User: The target is a phage tail assembly protein from Novosphingobium.

Target sequence: MSRIFATHSLKYPLVRETRDAEGNEREEELKPAGFSVILRRPRGKDMRIMDRFEGQEIGGSIALIARISNLTEEETELLDAEDLGELGNVLGGSAAAGRGIGLTA

Starting minibinder sequence: MSVKETFEKFKEVNKKAVKRVRDKGEDAPKVLEETRELAIEETKGFPKEEQKFVVFIIILILGAELAIVALNS

Model: Binding has not been measured; all structures and outcomes here are computed predictions.

User: After R36A+E49D+K52L, does the binder bind more or less avidly?

Model: Much less avidly, the prediction says. In the parent, the binder's R36 and K52 form salt bridges with the target's E57 and D51, while its E49 only grazes target G44 and M47. The mutant has no reliable docked position. Removing two positive charges facing acidic residues is a plausible cause, though no mutation is isolated.

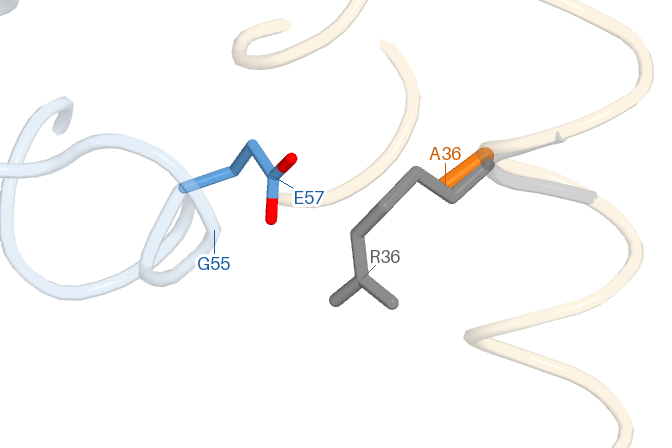
R36A near target G55 and E57, overlaid on the parent's pose, with the old side chain gray, the new one orange and target residues blue. Here and below, any dashes link polar atoms that lie close in one sampled model; the description keeps to bonds found in a majority of the models.

User: What is the expected effect of I59V+I61A?

Model: It is expected to diminish binding greatly. The binder's I59 rests against target E57, and its I61 against target G88 and N89. Both replacements are shorter and may leave gaps, but the mutant's placement is too uncertain to confirm that.

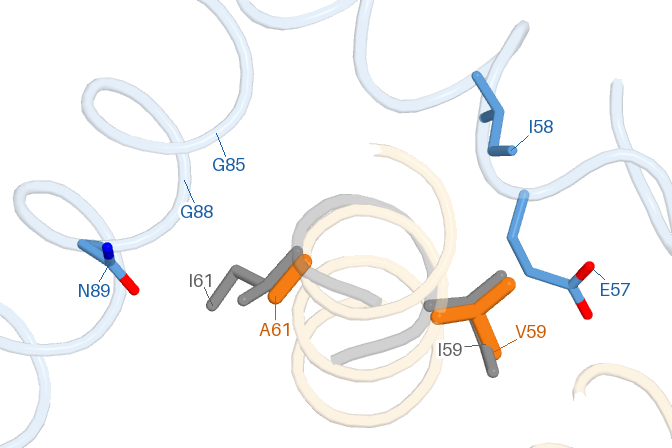
I59V+I61A overlaid on the parent's pose, with target E57, I58, G85, G88 and N89.

User: Does the E50D mutant bind more tightly than the parent?

Model: No, predicted binding is weaker. The binder's E50 has no consistent partner on the target, and the mutant cannot be placed with confidence, so the contacts do not explain the loss.

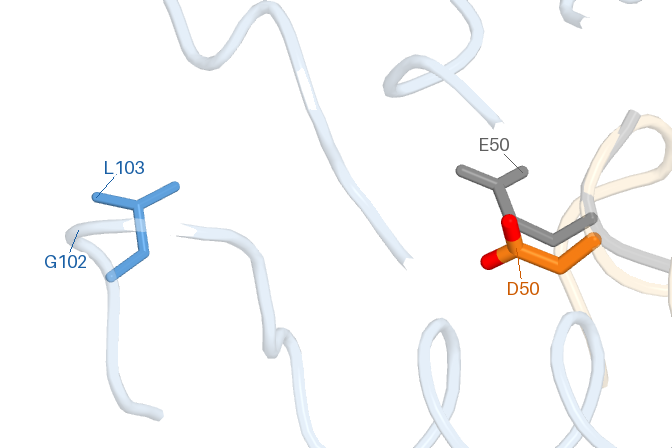
E50D beside target G102 and L103.

User: Does the P29D mutant hold on to the target more tightly?

Model: Seemingly yes; its modelled grip is far stronger, and it becomes the parent. Position 29, in the binder's second helix, makes no lasting target contact before or after. Replacing proline may suit the local backbone, but that is conjecture.

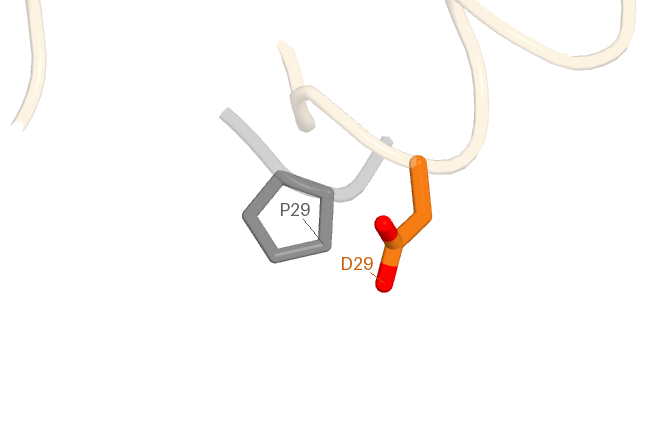
P29D, with no target residue close enough to draw.

User: After I57M, is binding more or less avid?

Model: Far less avid, in the prediction. The binder's I57, in the third helix, nestles against target G88 and L91, whereas the mutant finds no dependable fit. Glycine lets a neighboring helix come close, and compact, branched isoleucine may suit that space better than long, flexible methionine.

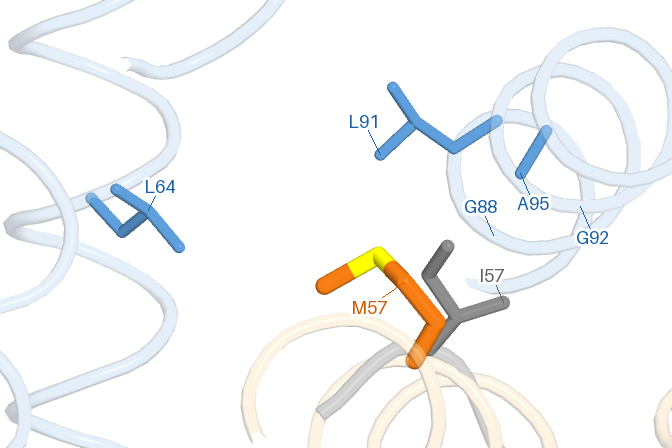
I57M overlaid on the parent's pose, with target L64, G88, L91, G92 and A95.

User: What should E49Y+K52R do to binding?

Model: It is expected to enhance binding, and both mutations are carried forward. Where the binder's E49 only brushes target M47, Y49 lies against target M47, R48 and D51 and hydrogen-bonds to D51. The binder's R52 keeps the salt bridge to target D51, adds one to E54 and touches M50, which the binder's F53 now also reaches. Tyrosine offers a broad surface and removes a negative charge near an acidic patch, but either mutation could account for the gain.

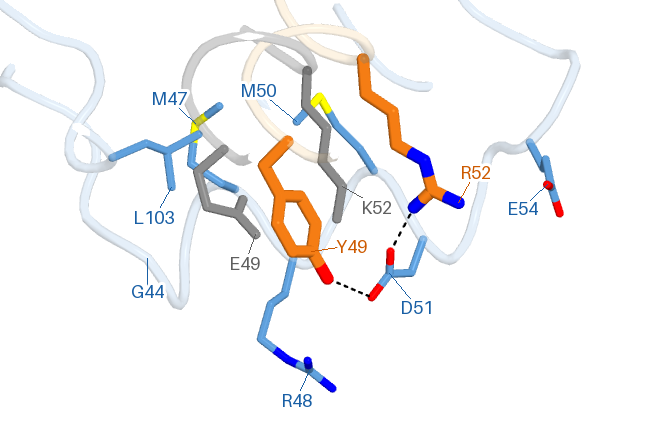
E49Y+K52R with target M47, R48, M50, D51 and E54.

User: Does R36Y+F56K bind more tightly than this parent?

Model: No, computed binding is much weaker, with no trustworthy arrangement of the complex. The parent's F56 sits among the target's M50, F53, E57 and G60, with a backbone hydrogen bond to S61. Lysine would put a charge in that largely nonpolar site, while R36Y gives up the salt bridge to target E57. Either could be costly.

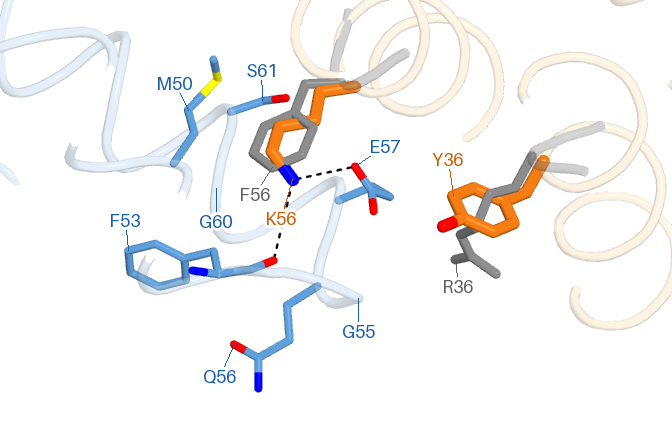
R36Y+F56K with target M50, F53, E57, G60 and S61.

User: Does R52K+F53W+I59Y hold on more tightly?

Model: Seemingly not; its predicted grip loosens sharply. The binder's K52 only skims target D51 and E54, where arginine forms salt bridges. Its W53 gains target P42, I68 and L91 but loses M50 and A95, and its Y59 keeps target I58 but loses E57. The binder's F56 also parts from target M50, F53 and E57. The larger rings may shift the helix, at a cost that new contacts from binder F7 and K48 do not repay.

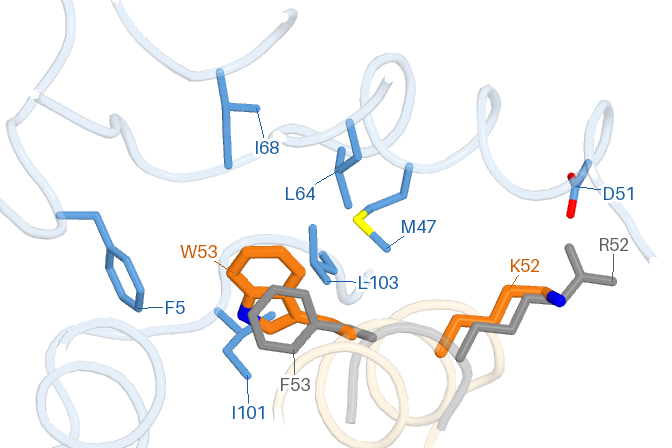
F53W and R52K with target M47, D51, L64, I68 and I101.

User: After L60F+V69M, is binding more or less avid?

Model: Much less avid, as modelled. The binder's F60 retains leucine's contacts with target S61 and L84 and adds I58, I65 and G88, but binder I61 loses target N89. Binder position 69 has no regular partner either way. The ring may wedge the helices apart despite touching more residues, though V69M could also contribute.

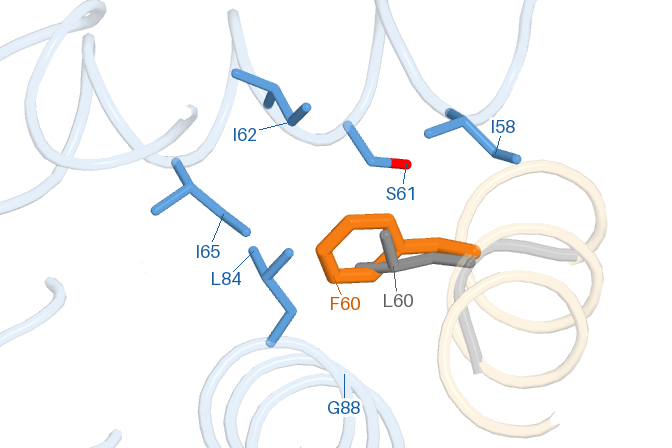
L60F with target I58, S61, I65, L84 and G88.

User: What is the expected effect of Y49R+F53E?

Model: A large predicted loss of binding, with no well-defined complex. The parent's F53 is surrounded by target M47, M50, L64, A95 and I101, a hydrophobic pocket where glutamate would probably be costly to bury. Y49R also removes the ring lying on target M47, R48 and D51, so the blame may be shared.

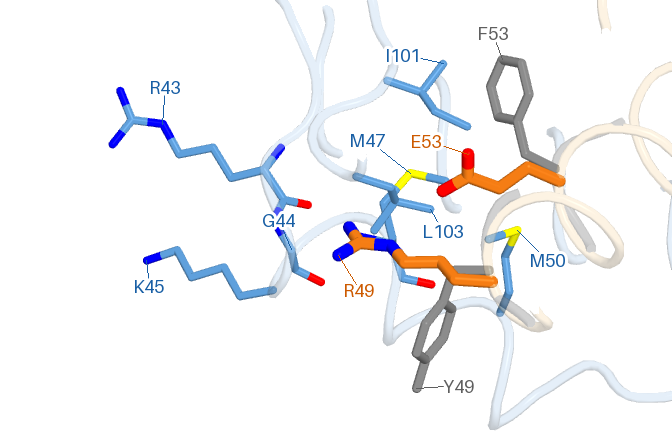
Y49R+F53E overlaid on the parent's pose, with target R43, M47, M50, I101 and L103.

User: Does A28P bind more tightly than the parent?

Model: No, predicted binding is essentially unchanged, so the parent stays. Neither alanine nor proline at this spot in the binder's second helix engages the target.

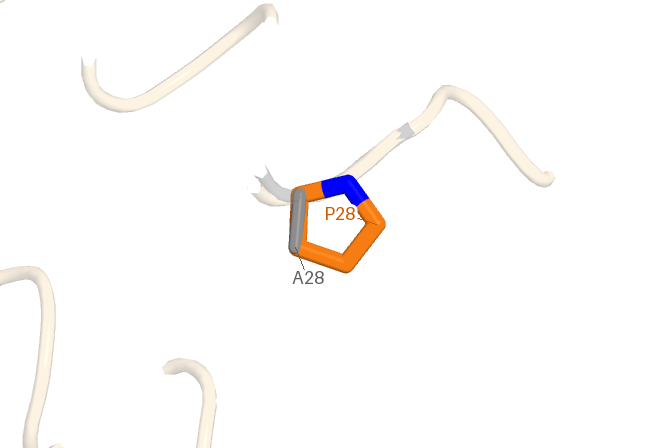
A28P, with no target residue within drawing range.

User: Does R36K+R52H+L60V hold on more tightly?

Model: Seemingly not; its computed grip is far looser, and its position is unresolved. In the parent, R36 pairs with target E57, R52 with target D51 and E54, and L60 touches target S61 and L84. Lysine has less reach, histidine is mostly uncharged and valine is smaller, so all three sites could suffer.

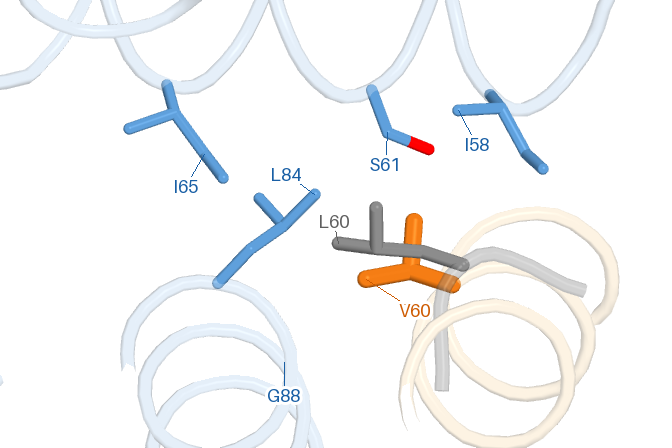
L60V with target I58, S61, I65, L84 and G88.

User: After T6I, is binding more or less avid?

Model: Apparently neither; modelled binding looks unchanged, and the parent is kept. Position 6, in the binder's first helix, has no persistent target contact in either form. The binder's F53 loses touch with target A95 at no evident cost.

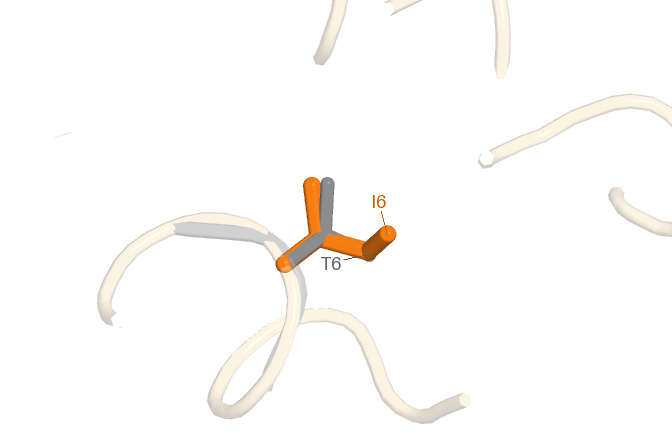
T6I, with no target residue near enough to show.

User: What should R36L+Y49F+F53L do to binding?

Model: It is expected to diminish binding severely. The binder's L36 still touches target E57 but cannot form a salt bridge. Its F49, lacking the hydroxyl, loses the hydrogen bond to target D51 and lies on P42, R43, G44 and M47. Its L53 trades the hydrophobic pocket for target P42, and its F56 loses target F53 and E57. A few contacts appear elsewhere, suggesting a shift to a poorer fit.

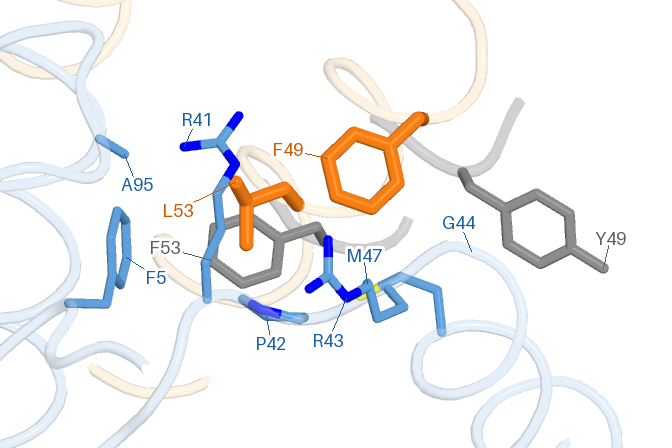
Y49F and F53L with target P42, R43, G44, M47 and A95.

User: Does E37K bind more tightly than the parent?

Model: No, computed binding is about the same, and the mutation is not kept. Although next to the binder's R36, position 37 has no stable target contact with either charge, which may explain the tolerance.

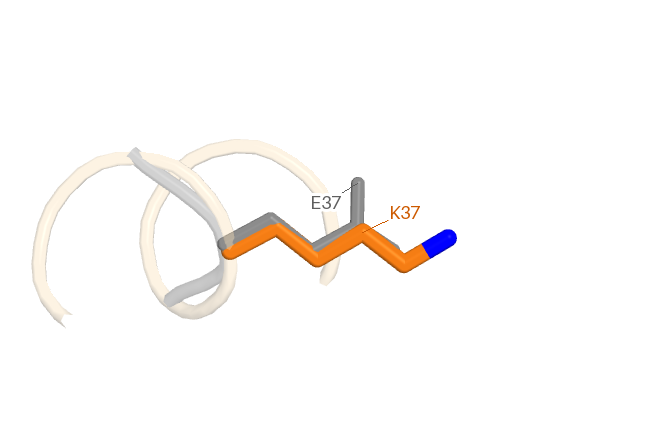
E37K, with no target residue close enough to appear.

User: Does T6I+A28P+R52K hold on more tightly?

Model: Seemingly yes; its predicted grip is firmer, and all three mutations are kept. The binder's K52 preserves arginine's contact with target M50 and its salt bridges to D51 and E54, while binder K48 gains a bridge to target D51. The binder's I6 and P28 remain off the interface, and each is neutral alone. Lysine may leave room for K48, but R52K never appears alone, so the combination may matter.

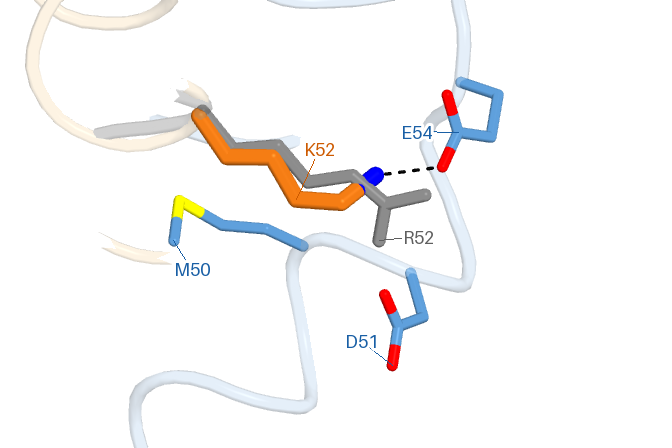
R52K with target M50, D51 and E54.

User: Which design is best overall?

Model: The one carrying T6I+A28P+P29D+E49Y, with position 52 back to lysine. It is predicted to bind far better than the start, with a confidently modelled interface.

Final sequence: MSVKEIFEKFKEVNKKAVKRVRDKGEDPDKVLEETRELAIEETKGFPKYEQKFVVFIIILILGAELAIVALNS

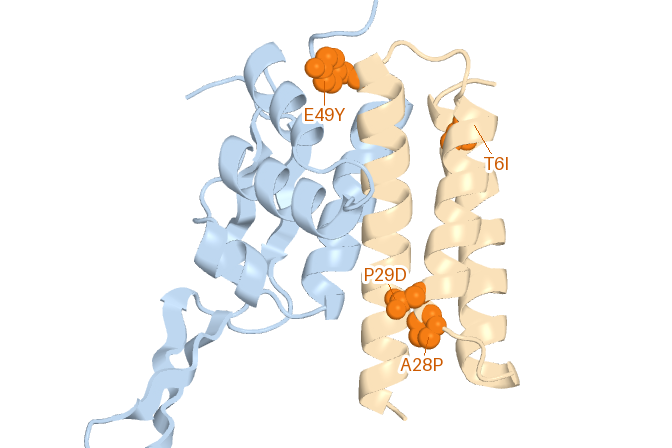
The whole final complex, with the target pale blue, the binder pale orange and side chains that differ from the start as orange spheres.

User: What does this target want from a binder?

Model: The predictions favor a closely fitted hydrophobic face on the binder's third helix. That means phenylalanine at 53 for the target's M47, M50, L64 and I101 pocket, another at 56 beside target F53 and G60, and branched aliphatic residues at 57, 59, 60 and 61. Only position 57 is tested alone among these.

Around that core, they favor positive side chains facing the target's acids: binder R36 for target E57, lysine or arginine at 52 for target D51 and E54, and binder K48 for target D51. Tyrosine at binder position 49 supplies both packing and a hydrogen bond. Away from the interface, aspartate is strongly preferred to proline at 29.

They disfavor I57M and E50D, along with combinations that remove the salt bridges or that shrink, enlarge or charge the hydrophobic face.